User: The target is the mRNA interferase YafQ from Actinomycetes.

Target sequence: MPEREIAYRPAFLRDVKRLKRKHYDMEALKTAIQAVADRRADWLRQHRDHQLTGNLSAYRELHIAADWLLLYTIESDGTLVLARTGSHDQLL

Starting nanobody, numbered sequentially along the chain: QLQLVESGGGLVQAGGSLRLSCTASGSVDYMGWFRQGPGKEREFVAYIMILFGIMYYADSVKGRFTISRDNAKNTLYLQMNSLKSEDTAVYYCAASTGRSSSNLVWGKGTRVTVSS

Here is the predicted structure of the unmutated complex.
């Protein structure tokens, strides 16, 4: 079994479909998901992975590329939940 | 109701190869293979997160087994190479929506016997 169970919210799937239509690099998104799931500390640091503040403090974000974010949570049981992906203005 | 149909099991000599197939009747987010050897508990073999093609393997099969998927046929394959007697088991296809290891739907299984 993988180190983390992975789940995603319906909004994440809709975001992915939108980004695919816009020809975003889906391999970059896959790499980011794997890095979180596998706890790749150096990769996460390089991509500015961090906890959000305020009313979004349950979420973490990382930067896949310029103006391309991945928002996610880690549940208490260690499950990775993929929440949203897209530009800063779309997500925040 | 989601159904999984496996095929491809059989008798094979040690060192040989076999390919298993599993076809899902509906949409799934995760598919994988588990196995249960004689007198043993069911154990994980391999799975795929379908959306991104992210694949995981048990350490005992890495380098010998490969999963692949035909999305048009909604079918997951398990290519088993360099088979050993320890690989003798009933192989079960499993699938889920939403989470990779929760609420698994199981196939009936297909028997693989590896002879010396």
């Amino acid at each position: 079994m993988p180190e983390r169970e992975i789940a995603y919210r319906p909004a994440f799937l809709r975001d992915v479909k939108r980004l695919k239509r816009k020809h975003y690099d889906m391999e970059a998104l896959k790499t980011a998901i794997q890095a979180v799931a596998d706890r790749r500390a150096d990769w996460l640091r390089q991509h500015r992975d961090h906890q959000l503040t305020g009313n979004l403090s349950a979420y973490r974000e990382l930067h896949i590329a310029a103006d391309w974010l991945l928002l996610y949570t880690i549940e208490s049981d260690g499950t990775l939940v993929l929440a949203r992906t897209g530009s800063h203005d779309q997500l925040l | 109701q989601l159904q999984l149909v496996e095929s491809g099991g059989g008798l094979v000599q040690a060192g040989g190869s076999l390919r298993l197939s599993c076809t899902a009747s509906g949409s799934v987010d995760y598919m994988g293979w588990f196995r249960q050897g004689p007198g043993k508990e069911r154990e994980f073999v391999a799975y795929i997160m379908i959306l991104f093609g992210i694949m995981y393997y048990a350490d005992s099969v890495k380098g010998r087994f490969t999963i692949s998927r035909d999305n048009a046929k909604n079918t997951l394959y398990l290519q088993m190479n360099s088979l050993k007697s320890e690989d003798t088991a009933v192989y079960y296809c499993a699938a889920s929506t939403g989470r990779s290891s929760s609420n698994l739907v199981w196939g009936k299984g297909t028997r693989v016997t590896v002879s010396s």

Expert: Every structure and binding outcome here is computed, not measured.

User: Binder Phe52 rests against target Phe12, Val16, Leu29 and Ile33. Does F52R make the nanobody stickier?

Expert: No, it is predicted to be far less sticky, so the starting design remains the parent. No reliable binding arrangement emerges, probably because this greasy patch cannot accommodate a buried charge.

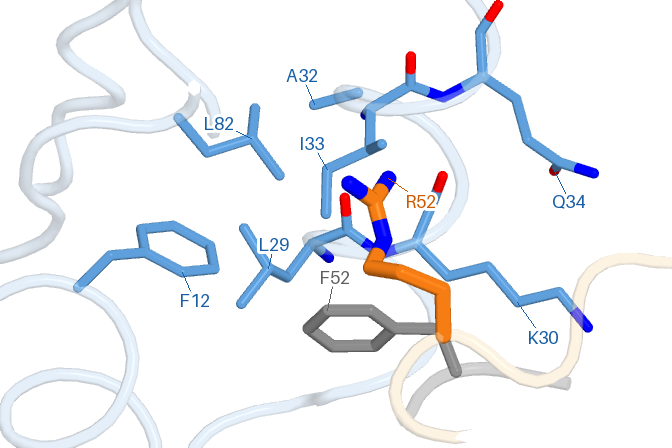
F52R overlaid on the parent's pose near target Phe12, Leu29 and Ile33, with the old side chain gray, the new one orange and target residues blue. In every panel, a dashed line is a polar contact in that particular model; the text follows the consensus of the predictions, so the two can differ.

User: Binder Ser102 hydrogen-bonds to target Glu5. Does S102V improve affinity?

Expert: No, predicted affinity is about steady, and the parent stays. Val102 makes no lasting contact, and binder Arg99 also lets go of Glu5, suggesting that these links contribute little.

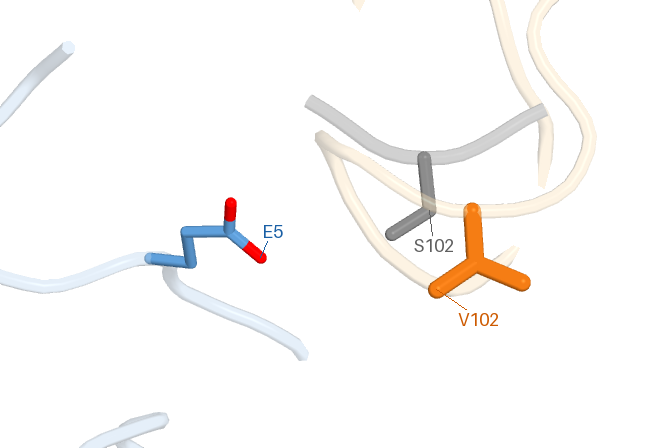
S102V beside target Glu5.

User: Binder Tyr30 hydrogen-bonds to the backbone of target Ile6. Which way does binding move with Y30M?

Expert: Sharply downward in the prediction, so Tyr30 stays. The variant cannot be placed with confidence. Methionine lacks both the ring and the hydroxyl, which may anchor the binder to this target strand.

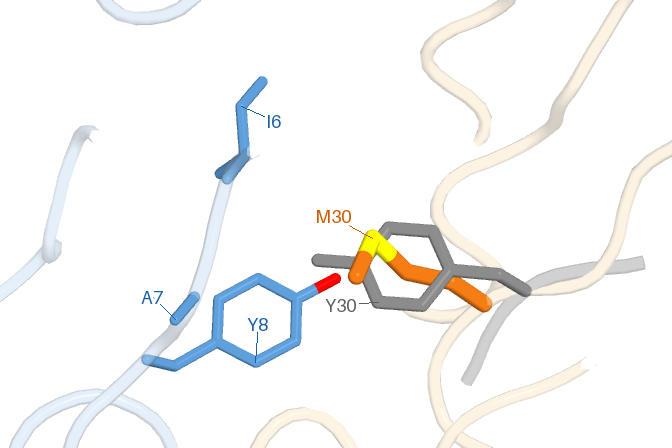
Y30M beside target Ile6, Ala7 and Tyr8.

User: Binder Leu51 touches target Tyr8 and Leu13, next to Phe52 on its helical patch. Is L51I+F52Y enhancing, neutral or detrimental?

Expert: Strongly detrimental to computed affinity, and neither change is kept. There is no dependable pose. Isoleucine's branching or tyrosine's hydroxyl may fit this nonpolar surface poorly, but the round cannot separate them.

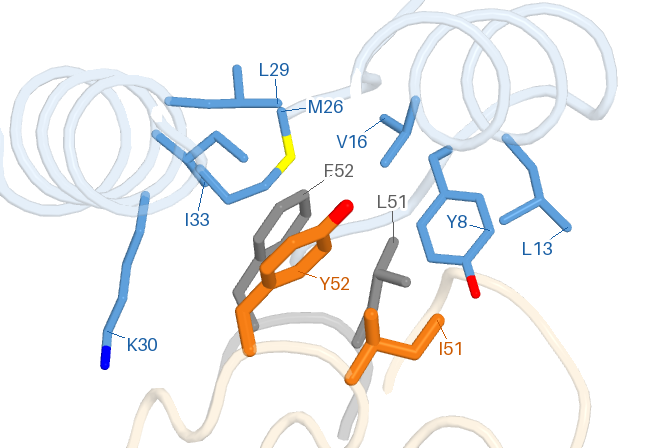
L51I+F52Y overlaid on the parent's pose near target Tyr8, Leu13, Val16 and Leu29.

User: Binder Arg99 forms salt bridges with target Glu5 and Glu75 and a hydrogen bond with Thr79, while binder Phe52 sits against the helices. Does F52L+R99M make the binder stickier?

Expert: Yes, it is predicted to be far stickier and becomes the parent. Leu52 contacts target Phe12 and Leu29, and neighboring Leu51 gains target Phe12 and Val16. Met99 lies against target Tyr8 and Pro10, pairing its backbone with that of Tyr8. Better nonpolar fit and strand pairing may outweigh the lost salt bridges, though neither change can be credited alone.

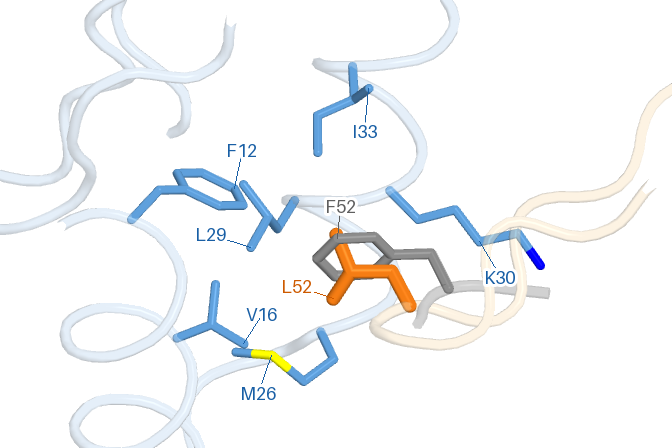
F52L among target Phe12, Val16, Leu29 and Ile33.

User: In this parent, Ser100 touches target Ala7. Does S100Y improve affinity?

Expert: No, predicted affinity drops, so the change is discarded. Tyr100 keeps Ala7 and hydrogen-bonds to target Glu75, but binder Ser101 loses its backbone pairing with target Ile6, and binder Met99 leaves target Pro10. The rigid ring may displace the loop.

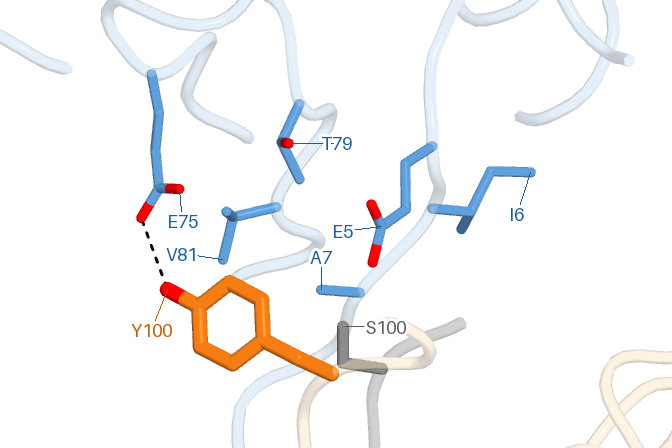
S100Y near target Ile6, Ala7 and Glu75.

User: Binder Ser101 bonds to the backbone of target Ile6 through both its backbone and its side chain. Where does binding move with S101N?

Expert: Nowhere much; modelled binding stays flat and the parent stands. Asn101 preserves both bonds and touches target Glu5, so one small polar residue apparently substitutes for another.

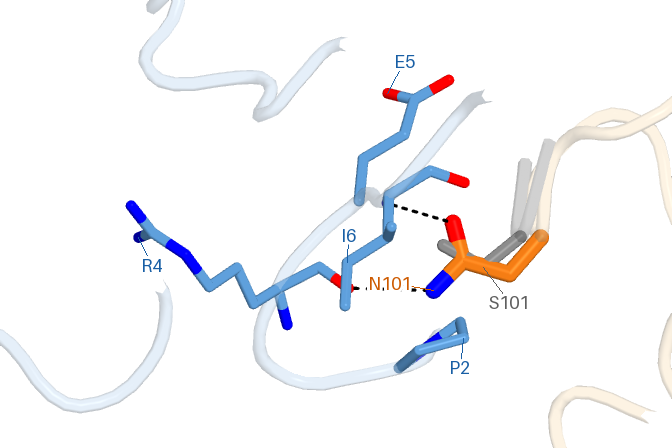
S101N beside target Glu5 and Ile6.

User: Binder Met99 contacts target Tyr8 and Pro10, and Ser101 holds target Ile6. How would you classify M99H+S101R?

Expert: Detrimental to predicted affinity, so the pair is dropped. His99 keeps the backbone pairing and adds a hydrogen bond to Tyr8, but loses Pro10. Arg101 trades the Ile6 bonds for contact with target Glu5. Either change could be responsible.

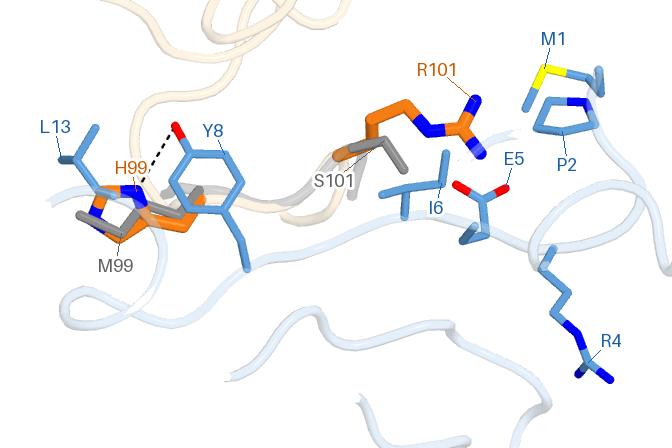
M99H+S101R near target Glu5, Ile6 and Tyr8.

User: Binder Tyr56 leans on target Pro2, and Ser102 now only grazes target Glu5. Does Y56V+S102Q make the binder stickier?

Expert: No, it is predicted to be less sticky, and the parent stays. Val56 only brushes target Arg4 and Ile6. Gln102 rests on Glu5, but its neighbors lose contact with target Ala7 and backbone pairing with Ile6. The missing ring or a shifted loop could explain the drop.

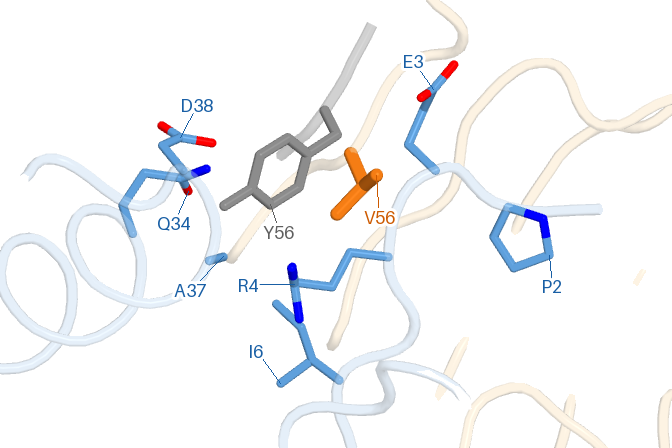
Y56V near target Pro2, Arg4 and Ile6.

User: Binder Leu51 nestles among target Tyr8, Phe12, Leu13 and Val16, its backbone bonding to Lys20. Does L51W improve affinity?

Expert: No, computed affinity falls steeply, so Leu51 stays. Trp51 touches only target Leu13 and Lys17, and binder Leu52 loses target Phe12 and Leu29. Tryptophan is probably too large, lifting both residues away from the patch.

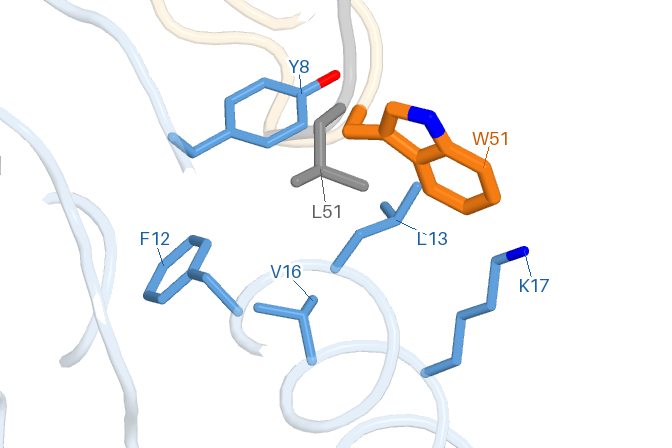
L51W near target Phe12, Leu13 and Lys17.

User: Binder Ile54 lies along target Lys30, Ile33 and Gln34. Which direction does binding take with I54Q?

Expert: Far downward in the prediction, so Ile54 stays. No convincing complex forms in the model. This helix likely offers a nonpolar surface, including the carbon stems of Lys30 and Gln34, that suits an amide poorly.

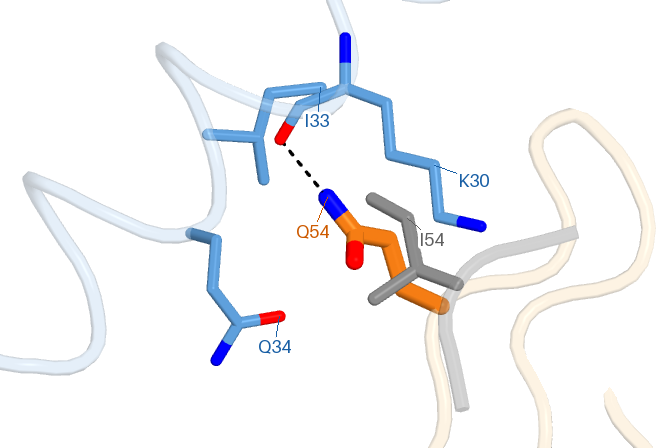
I54Q beside target Lys30, Ile33 and Gln34.

User: Binder Ser100 still touches target Ala7. Is S100R enhancing, neutral or detrimental?

Expert: Enhancing, by prediction, and this becomes the parent. Arg100 keeps Ala7 and forms a salt bridge with target Glu75. A flexible, positive side chain plausibly reaches that acid more comfortably than tyrosine does.

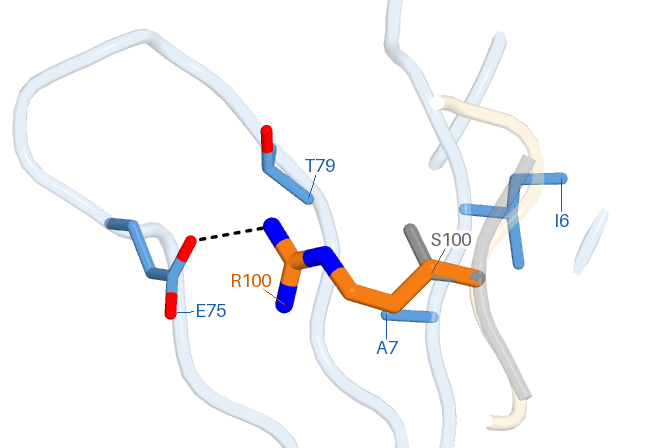
S100R near target Ala7 and Glu75.

User: Binder Ser101 now hydrogen-bonds to target Glu5 as well as Ile6. Does S101W make the binder stickier?

Expert: Yes, it is predicted to be stickier, and the change is carried forward. Trp101 gives up those bonds and merely skims target Met1, Glu5 and Ile6, while binder Tyr56 gains Met1. These contacts do not readily explain the gain.

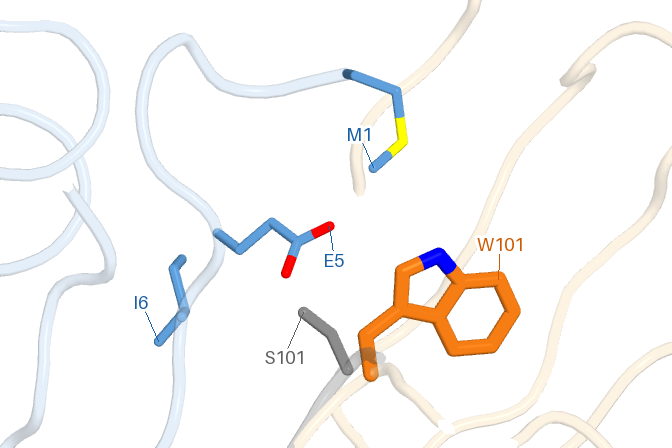
S101W near target Met1, Glu5 and Ile6.

User: Binder Tyr30 bonds to the backbone of target Ile6 and, in this parent, also rests on target Tyr8. Does Y30L improve affinity?

Expert: No, predicted affinity drops sharply, and the parent stays. Leu30 makes no stable contact, and binder Leu51 loses target Phe12. Hydrophobicity seems insufficient without tyrosine's reach and hydroxyl.

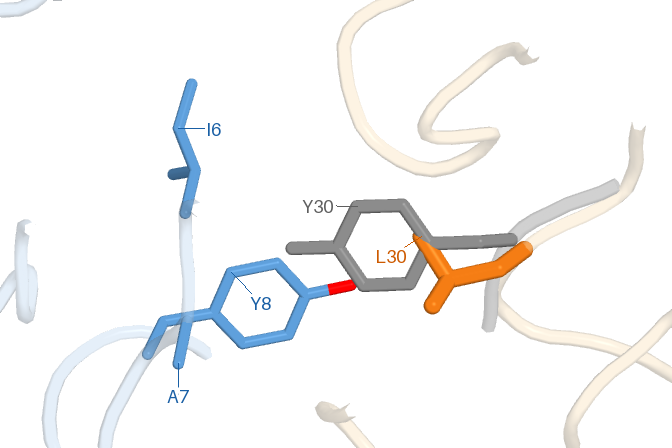
Y30L beside target Ile6, Ala7 and Tyr8.

User: Given those same Tyr30 contacts with target Ile6 and Tyr8, which way does binding move with Y30K?

Expert: Steeply downward in the model, so Tyr30 is retained. Lys30 keeps the Ile6 bond but not the Tyr8 contact, and binder Met99 loses its backbone pairing with Tyr8. A hydrogen-bond donor apparently cannot do the job without the ring.

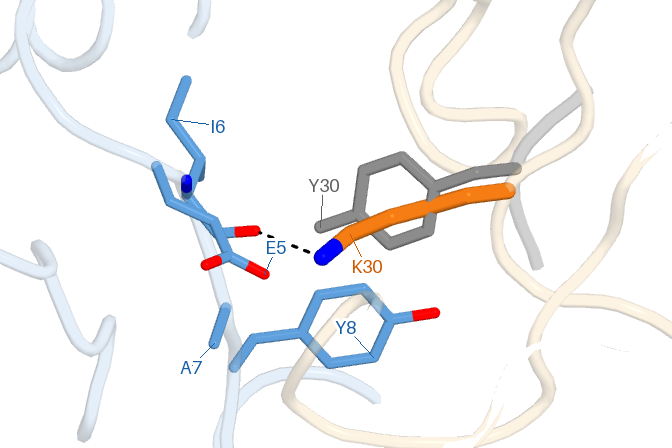
Y30K beside target Glu5, Ile6 and Tyr8.

User: Binder Tyr56 contacts target Met1, Pro2 and Asp38, hydrogen-bonding to the acid. How would you classify Y56L?

Expert: Detrimental to expected affinity, so it is not kept. Leu56 touches target Ile6 instead, and binder Tyr47 loses Met1 and Pro2. Tyrosine probably bridges the target's N-terminal loop and helix in a way that shorter aliphatic residues cannot.

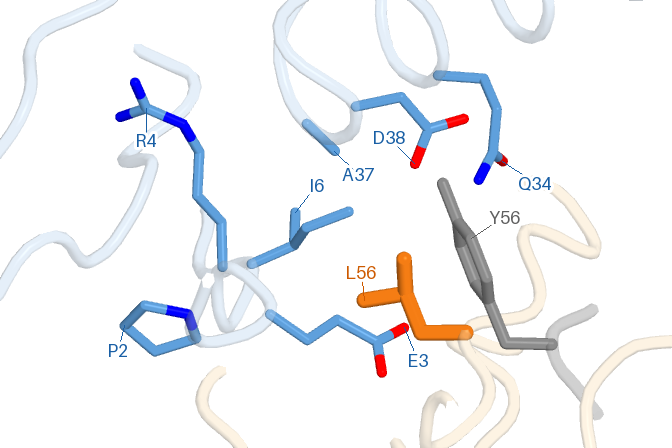
Y56L near target Pro2, Ile6 and Asp38.

User: Which design ranks highest overall?

Expert: The one carrying F52L+R99M+S100R+S101W. It is predicted to bind far better than the start, with a confidently modelled interface.

Its sequence: QLQLVESGGGLVQAGGSLRLSCTASGSVDYMGWFRQGPGKEREFVAYIMILLGIMYYADSVKGRFTISRDNAKNTLYLQMNSLKSEDTAVYYCAASTGMRWSNLVWGKGTRVTVSS

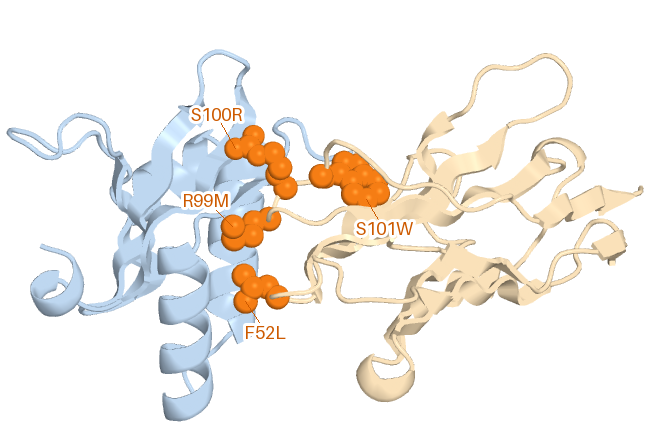
The whole complex, with the target pale blue, the binder pale orange and the side chains of F52L+R99M+S100R+S101W as orange spheres.

User: What does this target want from a binder?

Expert: The predictions favor medium-sized hydrophobic side chains against the target's helices: binder Leu51 and Leu52 around target Phe12, Val16 and Leu29, and binder Ile54 beside target Ile33. Extra bulk at 51, positive charge at 52 and an amide at 54 are all strongly disfavored.

Along the target's Ile6 to Tyr8 strand, they favor binder Tyr30, which supplies both a ring and a hydrogen bond; methionine, leucine and lysine all fall far short. Binder Met99 adds backbone pairing and nonpolar contact, though its benefit is seen only together with Leu52.

Elsewhere, they favor a flexible positive residue at binder position 100, rather than tyrosine, to meet target Glu75. They also favor keeping binder Tyr56 between target Pro2 and Asp38 over shortening it. Tryptophan is preferred at binder position 101 for unclear reasons, while the hydrogen bond from position 102 appears dispensable.